# A minibinder against RNA 2',3'-cyclic phosphodiesterase

The starting design is a helical minibinder of 71 residues, set against RNA 2',3'-cyclic phosphodiesterase.

Target sequence: MRAFLGISISEDLKNKILNIQKKFSAFDIKFVEPENLHFNLKFFREIENENIEKLRRVVEEIVKKYQPFDIEIRGLGVFPNKSYIRVVWIGVKEGYNNLMSLVEEIQNSIEDLGFVKEEKFVPHLTLGRVRTARNEEELKKLVEELQDVEIGSMKIDSIKLFQSKLSPKGPVYEEVFNAKI

Starting binder sequence: LTEEDVEYYLQQSMPYDEEMDELLDKIEKMSEEDKEKLKQKIKKLKKAKEENDEKEQDKVINSIFKFIDSQ

Here is the predicted structure of the unmutated complex.
Amino acid sequence: MRAFLGISISEDLKNKILNIQKKFSAFDIKFVEPENLHFNLKFFREIENENIEKLRRVVEEIVKKYQPFDIEIRGLGVFPNKSYIRVVWIGVKEGYNNLMSLVEEIQNSIEDLGFVKEEKFVPHLTLGRVRTARNEEELKKLVEELQDVEIGSMKIDSIKLFQSKLSPKGPVYEEVFNAKI
Amino acid sequence: LTEEDVEYYLQQSMPYDEEMDELLDKIEKMSEEDKEKLKQKIKKLKKAKEENDEKEQDKVINSIFKFIDSQ
């Protein structure tokens, strides 16, 4: 199956995120729907069902070592770079190191299951994906204006595995397991 | 160039998540001629990184994503 380890965005932040997405409404961007807002921690293009139980056990053992912690969702970013914007996202400020430690431990532990360790990881909340380069200079200006935008804080108290399914209306994410911190 | 080589070089600028998955799906559907053009661009990126040429790296990276997005 196609799946990812992720953290869902808390409900109380979704209206603020929607308001930021609306600032980009003049551009040809496919926005992430409220129910799909998340932080991706590890993406699996293909994971066999027999390995899902192994993954669950590894993730559950890792999260036992952590206490719930807060993250501050703040700062507008882009991928791949400011000269060619494909993705608009918001980053993490406070709690960054705790999140990075958790992700690094997951990445190291799942190598034994045959998954390739991700070389570079950037915590990000995707707002939307640019479809065409309309008004590119105005988009760059707006990204610069919003570079220090603040959404709020949320508690990291679980990691979920989601199955990613395609539907006529876009991706649908279904929870496979939940590892509570 | 293998799929892992392409993933390695692209993830220097894009996270390995839904975005990379979508890029890789587009690449799989390319004609052999377009895959060869992409291979040549990846070779240029590899050379620019080996030479520590940051200006050329950025230029080639953008060329690669523009090429994939034109598919």
């Amino acid at each position: 199956m196609r799946a990812f380890l992720g953290i869902s965005i808390s409900e109380d932040l979704k209206n603020k995120i929607l308001n930021i997405q609306k600032k980009f409404s003049a551009f040809d961007i496919k926005f992430v729907e409220p129910e799909n807002l998340h932080f991706n921690l590890k993406f699996f293009r293909e994971i066999e069902n027999e390995n899902i139980e192994k993954l669950r056990r590894v993730v559950e053992e890792i999260v036992k070592k952590y206490q719930p912690f807060d993250i501050e969702i703040r700062g507008l970013g882009v991928f791949p770079n400011k000269s060619y914007i494909r993705v608009v996202w918001i980053g993490v400020k406070e709690g960054y190191n705790n999140l990075m430690s958790l992700v690094e431990e997951i990445q190291n532990s799942i190598e034994d299951l045959g998954f390739v360790k991700e070389e570079k990881f950037v915590p990000h909340l995707t707002l939307g994906r640019v479809r065409t380069a309309r008004n590119e200079e105005e988009l760059k200006k707006l990204v610069e204006e919003l570079q220090d935008v603040e959404i709020g804080s949320m508690k990291i108290d679980s990691i979920k595995l989601f199955q990613s399914k395609l539907s006529p209306k876009g991706p649908v994410y279904e929870e496979v397991f939940n590892a509570k911190i | 160039l293998t799929e892992e080589d392409v993933e390695y070089y692209l993830q220097q600028s894009m996270p390995y998540d839904e975005e990379m998955d979508e890029l890789l799906d587009k690449i799989e559907k390319m004609s052999e001629e377009d895959k060869e053009k992409l291979k040549q661009k990846i070779k240029k990126l590899k050379k620019a990184k080996e030479e520590n040429d940051e200006k050329e790296q950025d230029k080639v990276i953008n060329s690669i994503f523009k090429f994939i997005d034109s598919q």

The binder's first helix meets target E119 and P80, and the following loop, M14 to D17, lies across target F79, H124, N40 and F43. The second helix presents acidic side chains to the target's R2, R45, R86 and R129. The fourth rests against the target loop that carries P80, N81 and Y84.

All structures here are modelled, and every effect on binding is a computational judgment of the predicted interface, not a measurement.

## E3S/E22D

With E3S/E22D, predicted binding is about the same as for the starting design. Binder position 3 makes no lasting contact with either side chain. D22 adds a salt bridge to target R2, as does binder E18, while binder D21 loses some contact with that arginine. R2 already has acidic partners, so more may add little. The starting design is retained.

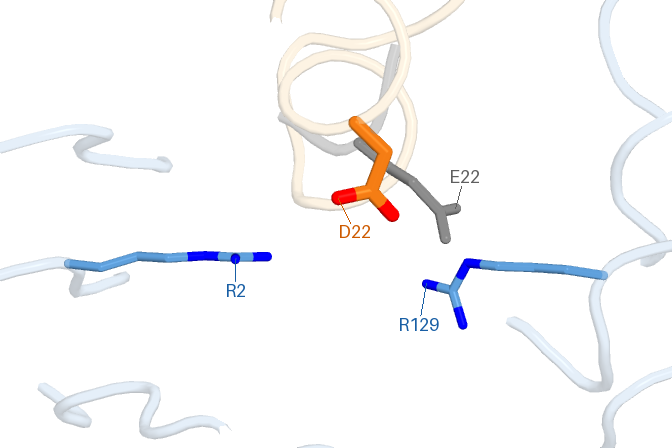
E22D near target R2 and R129, with the old side chain gray, the new one orange and target residues blue. These views use one predicted model apiece and draw its polar contacts as dashes; the text counts only contacts that most of the models share.

## L23F/E28Y

The L23F/E28Y variant underperforms the starting design in silico. In the second helix, L23 lay against target R86, which the bulkier phenylalanine only grazes. Tyrosine at 28 gives up a salt bridge to target R45 and finds no replacement. Both rings thus engage less than the residues they replace, and either could explain the decline.

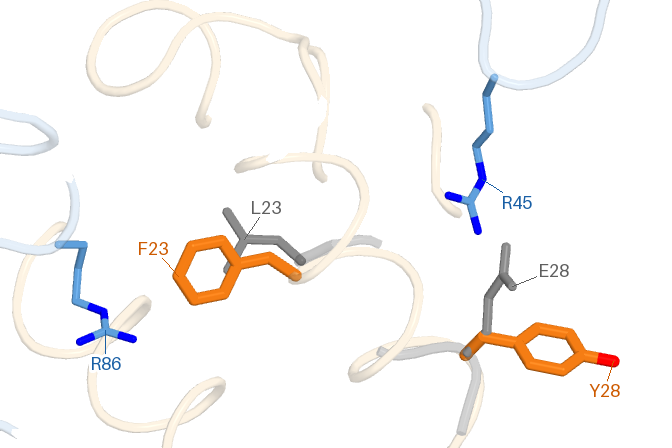
L23F and E28Y with target R45 and R86.

## E19L/N62R

E19L/N62R leaves predicted binding essentially unchanged and is not kept. Leucine at 19 gives up salt bridges to target R86 and R129, though it still lies against R86. In the fourth helix, R62 trades a hydrogen bond to target N81 for one to the S83 backbone and reaches E136 with a salt bridge. Gains and losses may cancel, or the charge at 19 may matter less than its pairings suggest.

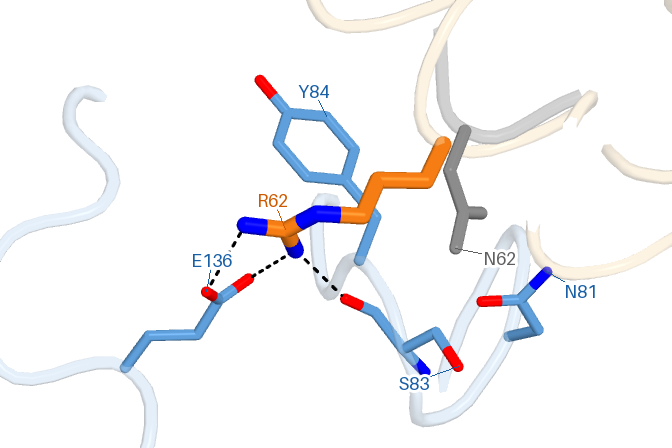
N62R among target N81, S83, Y84 and E136.

## Y8W/D21L

Y8W/D21L performs on a par with the starting design in silico and is set aside. Tryptophan rests on target E119, as tyrosine did. Leucine at 21 still fits against target R2, F43 and R45 but cannot form aspartate's salt bridges, while binder E7 picks up one with R45. The charge at 21 appears dispensable here, perhaps because other acids serve those arginines.

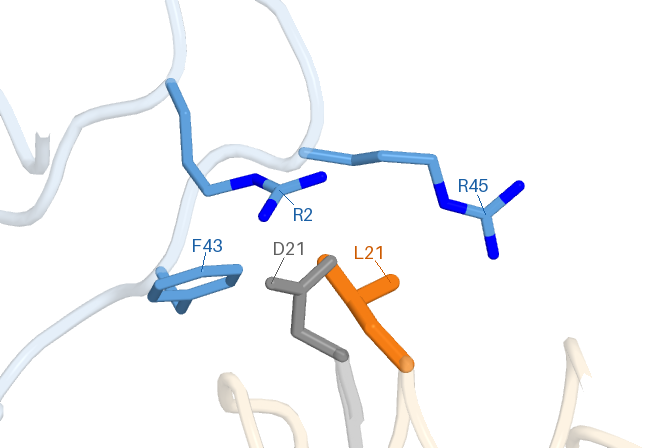
D21L beside target R2, F43 and R45.

## D21E/F65E

D21E/F65E is predicted to bind far more weakly than the starting design. The variant cannot be placed reliably on the target, so its contacts are unknown. D21E lengthens an acid that sat among target R2, F43 and R45. F65E puts a charge where a ring lay against target P80, Y84 and R86, chemically the more drastic change, though the two effects cannot be separated.

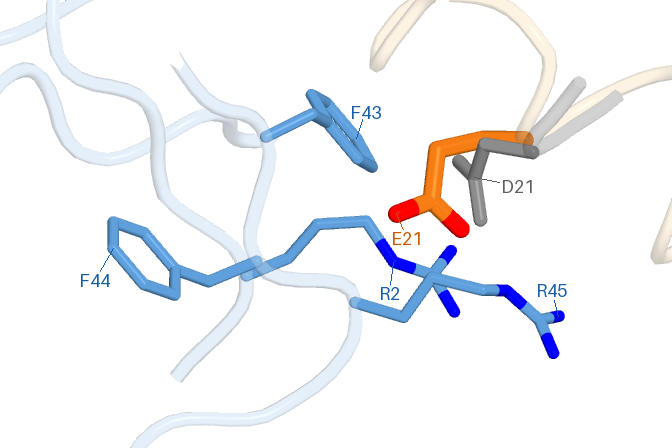
D21E, with the variant laid onto the earlier design's pose, near target R2, F43, F44 and R45.

## P15Q/L24A

Predicted binding is weaker with P15Q/L24A. In the binder's loop, glutamine keeps proline's contacts with target F79 and H124, adds F121, and hydrogen-bonds to the K120 backbone. Alanine at 24, however, hardly reaches target R45, and binder Y8 and S13 lose their contacts. The extra loop interactions may not repay the loss of proline's rigidity or leucine's bulk.

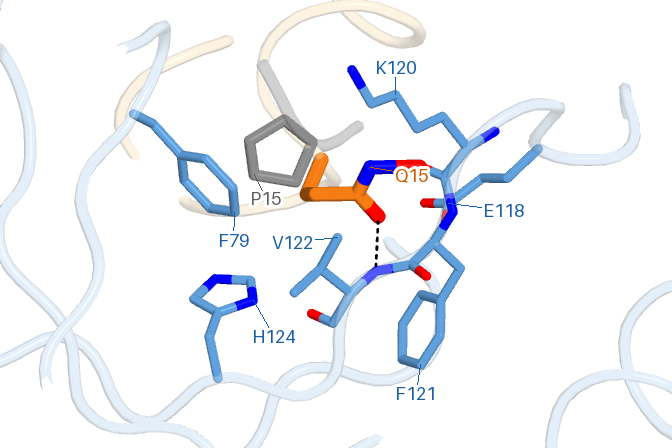
P15Q with target F79, E118, K120, F121, V122 and H124.

## E3W/E18M

E3W/E18M makes no appreciable difference to predicted binding, and the starting design stays. Even tryptophan finds no stable partner from position 3. Methionine at 18 loses glutamate's hydrogen bonds to target H38 and Y173 but nestles against F43, P171 and Y173. A long, flexible nonpolar chain seems able to make up for the lost polar bonds.

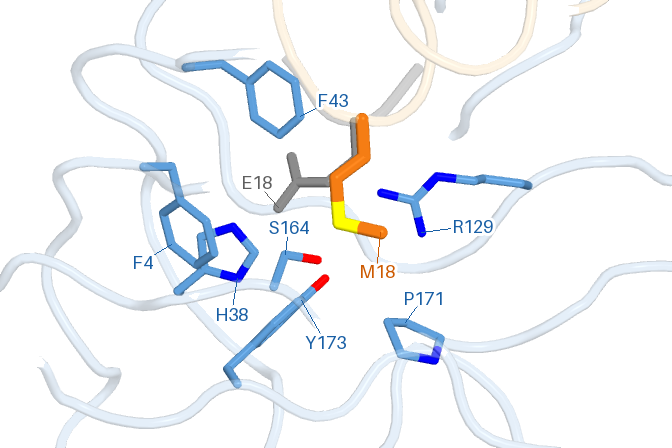
E18M amid target residues including H38, F43, P171 and Y173.

## D21E/E28D

The D21E/E28D variant is predicted to bind more weakly. Both acids keep their salt bridges, E21 with target R2 and R45, and D28 with R45. Binder M14 loses touch with target P80, and Y16 with R45. These small changes do not clearly explain the result, but preserving charge evidently does not guarantee an equivalent fit.

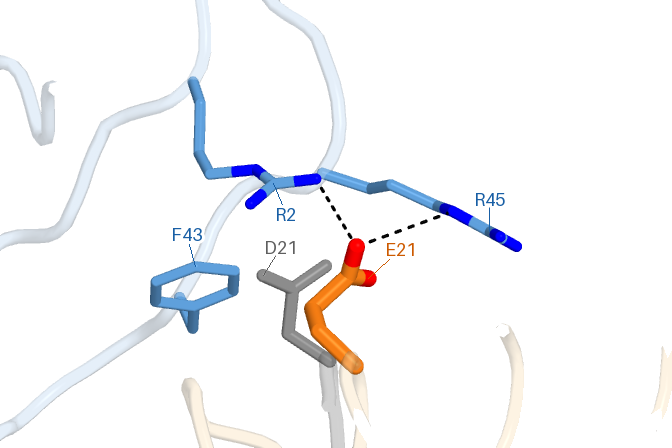
D21E against target R2, F43 and R45.

## E18L/L24I

E18L/L24I underperforms in silico. Leucine at 18 touches target F43 but loses the hydrogen bonds to H38 and Y173, without the added reach that methionine showed. Isoleucine at 24 still meets target R45, while binder S13 and M14 slip from target P80. The lost bonds may be responsible, as may isoleucine's branching close to the helix backbone.

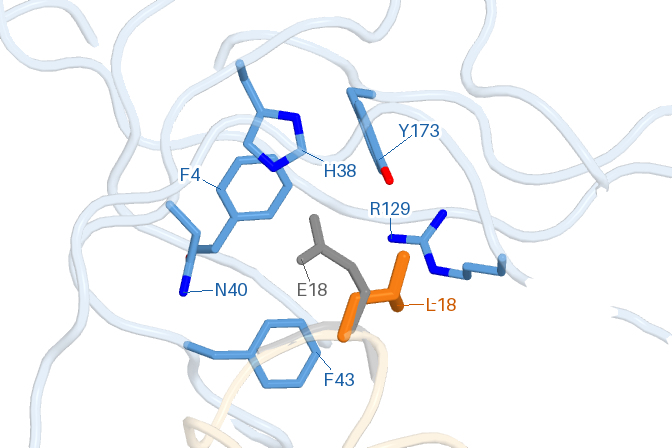
E18L with target residues including H38, F43 and Y173.

## E18S/L24Y

Predicted binding is much weaker for E18S/L24Y. Serine stays beside target F43 and hydrogen-bonds to R129, but no longer reaches H38 or Y173. Tyrosine at 24 lies against target R45, as leucine did. The results at 18 are consistent with a need to reach Y173, although both weaker variants also alter 24.

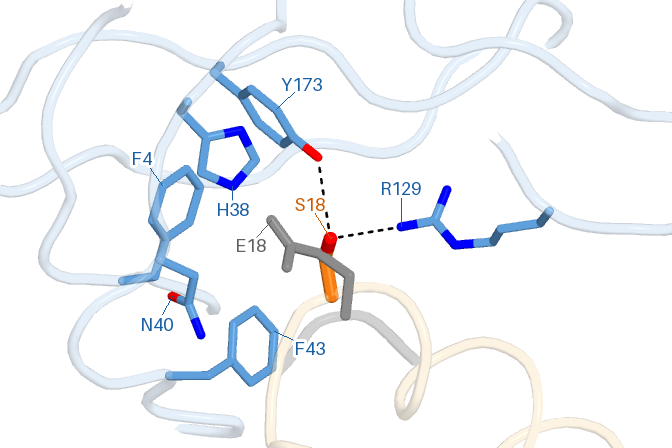
E18S near target residues including H38, F43, R129 and Y173.

## D21Y/D69F

With D21Y/D69F, the binder is expected to hold more weakly. Tyrosine at 21 contacts target F43 and R45 but forms no salt bridges and leaves R2. Phenylalanine at 69 leans on target R86, replacing a salt bridge to it and a hydrogen bond to Y84; binder E19 also loses its bridge to R86. Since uncharged leucine was tolerated at 21, tyrosine's size or the losses around R86 are likelier causes.

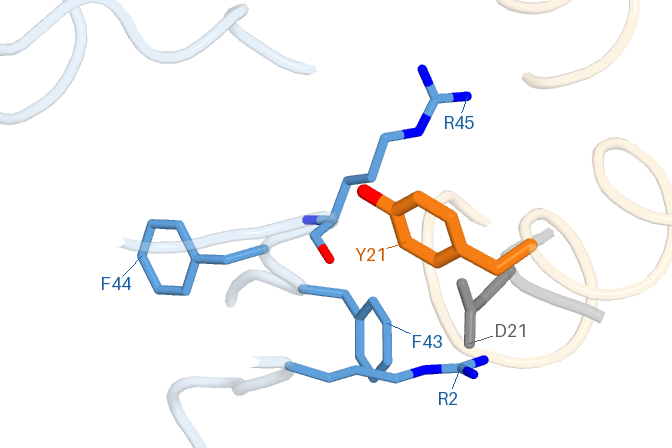
D21Y with target R2, F43, F44 and R45.

## Y16K/F65K

Y16K/F65K underperforms the starting design by a wide margin in silico. No dependable arrangement of the complex emerges. Two rings are gone: Y16, which lay against target F43, R45 and E118, and F65, which covered target P80, Y84 and R86. Lysine offers no comparable flat surface, and each new positive charge may be repelled by the neighboring arginine.

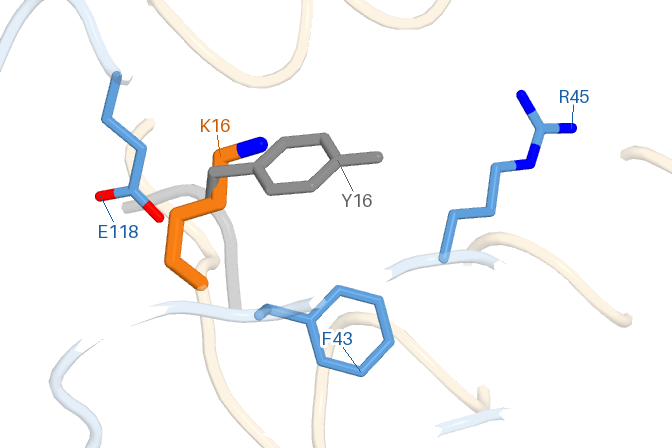
Y16K with target F43, R45 and E118.

## P15R/D17E

P15R/D17E is predicted to bind more weakly. Arginine at 15 gains a salt bridge to target E118 and a hydrogen bond to the N40 backbone. Glutamate at 17 pairs with target R129 but gives up aspartate's hydrogen bond to H124. Binder Y8 shifts from target E119 to V116, and S13 leaves P80. As with P15Q, richer local contacts accompany a rearranged first helix, suggesting that proline helps set the register.

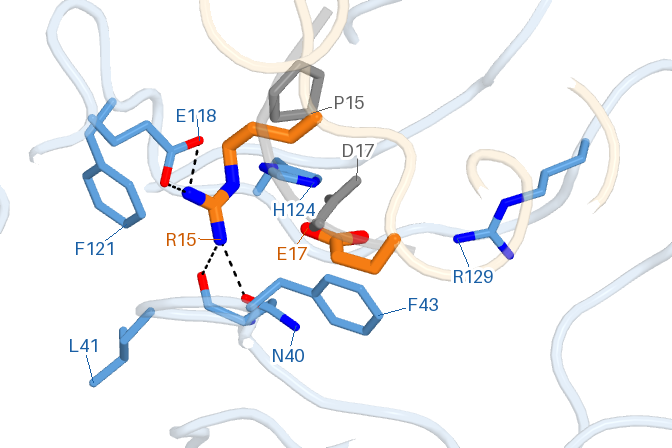
P15R and D17E among target residues including N40, E118, H124 and R129.

## M14E/N62Q

The M14E/N62Q variant falls short of the starting design in silico. Glutamate at 14 keeps contact with target F79 and pairs with R86, but loses P80. Glutamine at 62 stays against target Y84 without asparagine's hydrogen bond to N81. Each loss also occurs in a variant that holds its own, so these contacts alone do not explain the decline.

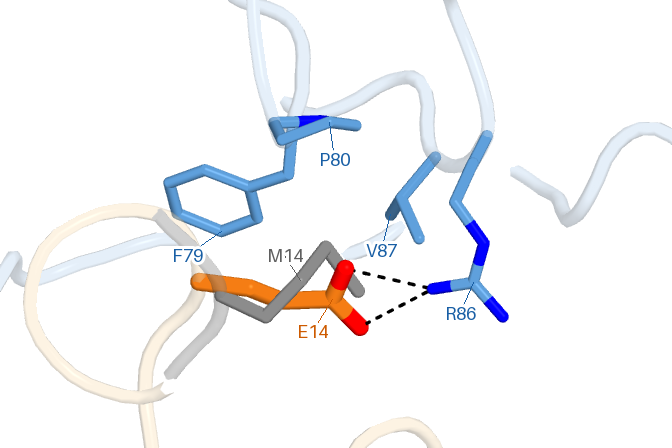
M14E beside target F79, P80, R86 and V87.

## E19T/D58E

E19T/D58E outperforms the starting design in silico and becomes the best design so far. Threonine at 19 keeps contact with target V87 and replaces the salt bridges to R86 and R129 with a hydrogen bond to R129. In the fourth helix, D58 had no consistent partner, whereas the longer E58 reaches target N81 and hydrogen-bonds to S83. Binder N62 also bonds to S83, and M14 gains contact with R86. A firmer hold on this target loop is a plausible cause, though either mutation may contribute.

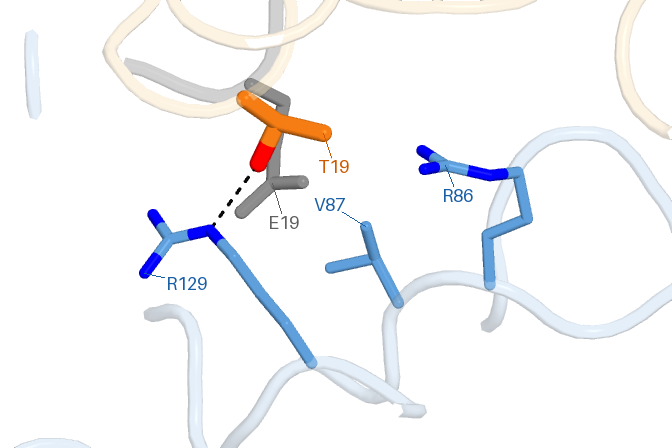
E19T with target R86, V87 and R129.

## Y8D/E28H

Added to the E19T/D58E design, Y8D/E28H weakens predicted binding. Aspartate at 8 loses the ring's contact with target E119, whose negative charge may repel it. Histidine at 28 loses the salt bridge to target R45. Neither finds another partner, and binder S13 and I61 both leave target P80.

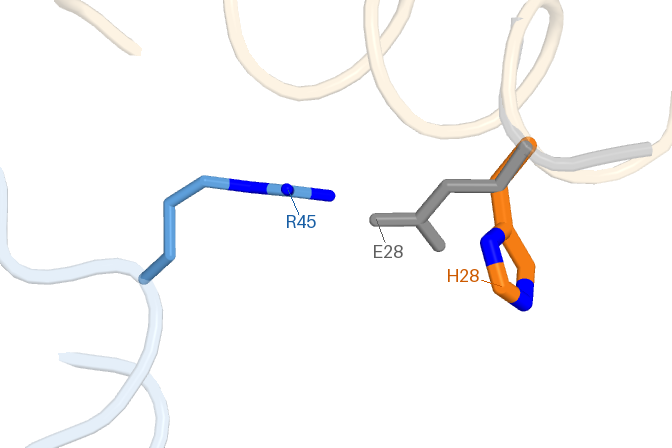
E28H near target R45.

## M14R/F65E

M14R/F65E is predicted to bind far more weakly than the best design so far. Arginine at 14 retains target F79 but loses P80 and R86. Glutamate at 65 still sits against target P80, Y84 and R86, while binder E18 loses its contact with F43 and its bond to Y173. This again points to 65, where a charged chain may occupy the site without supplying the ring's nonpolar surface, though R14 could share the blame.

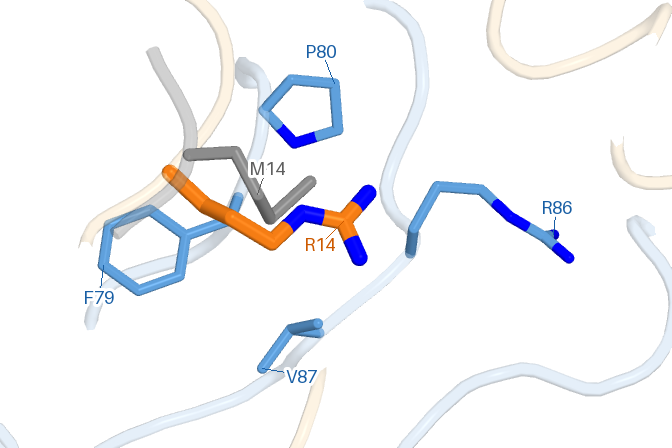
M14R with target F79, P80, R86 and V87.

## M14Q/E22R

Predicted binding is stronger with M14Q/E22R than with the best design so far, and both mutations are carried forward. Glutamine at 14 touches only target F79, giving up P80 and R86. Arginine at 22 lies against target R129, which glutamate scarcely reached. The charges are alike, although arginines can stack through their flat ends. Binder P15 gains target V122, and E18 settles against P171 and Y173 while losing its bond to H38. Better seating of these neighbors may explain a gain that the mutated residues' own contacts do not.

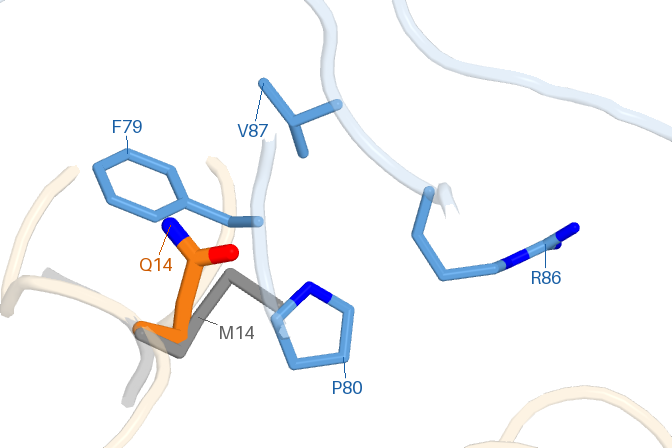
M14Q beside target F79, P80, R86 and V87.

## The resulting design

The best design overall carries M14Q/E19T/E22R/D58E. It is predicted to bind far more tightly than the starting design, with a confidently modelled interface.

Final binder sequence: LTEEDVEYYLQQSQPYDETMDRLLDKIEKMSEEDKEKLKQKIKKLKKAKEENDEKEQEKVINSIFKFIDSQ

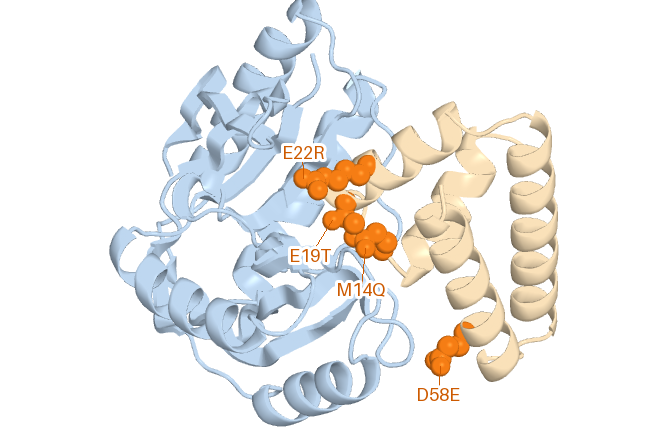
The whole complex, with the target pale blue, the binder pale orange and the side chains that differ from the start as orange spheres.

## What this target wants

Because mutations came in pairs, the preferences at single positions are inferences. The predictions most strongly favor an aromatic ring at binder position 65, against target P80 and Y84; every variant with a charge there fares far worse. Around it, they favor polar side chains that reach target N81, S83, Y84 and R86, as E58, N62 and D69 do.

In the binder's loop, the predictions favor proline at 15 over target F79 and H124, aspartate at 17 bonded to H124, and tyrosine at 16 against F43 and R45. Neutral glutamine at 14 appears in the best design, whereas both charged replacements belong to weaker variants. In the first helix, either tyrosine or tryptophan serves at 8.

Along the second helix, the predictions favor a long side chain at 18, glutamate or methionine, that reaches target Y173. Threonine at 19 and arginine at 22 are accommodated beside target R129. Facing target R2 and R45, the favored set is aspartate or leucine at 21, leucine at 24 and glutamate at 28, with D25 retained but untested.

The changes to avoid, on these predictions, are swapping interface rings for charges, replacing the loop proline, and placing bulky rings at 21, 23, 28 or 69. Despite the target's many arginines, an added salt bridge is no assurance of stronger predicted binding; side-chain length and fit appear to matter at least as much.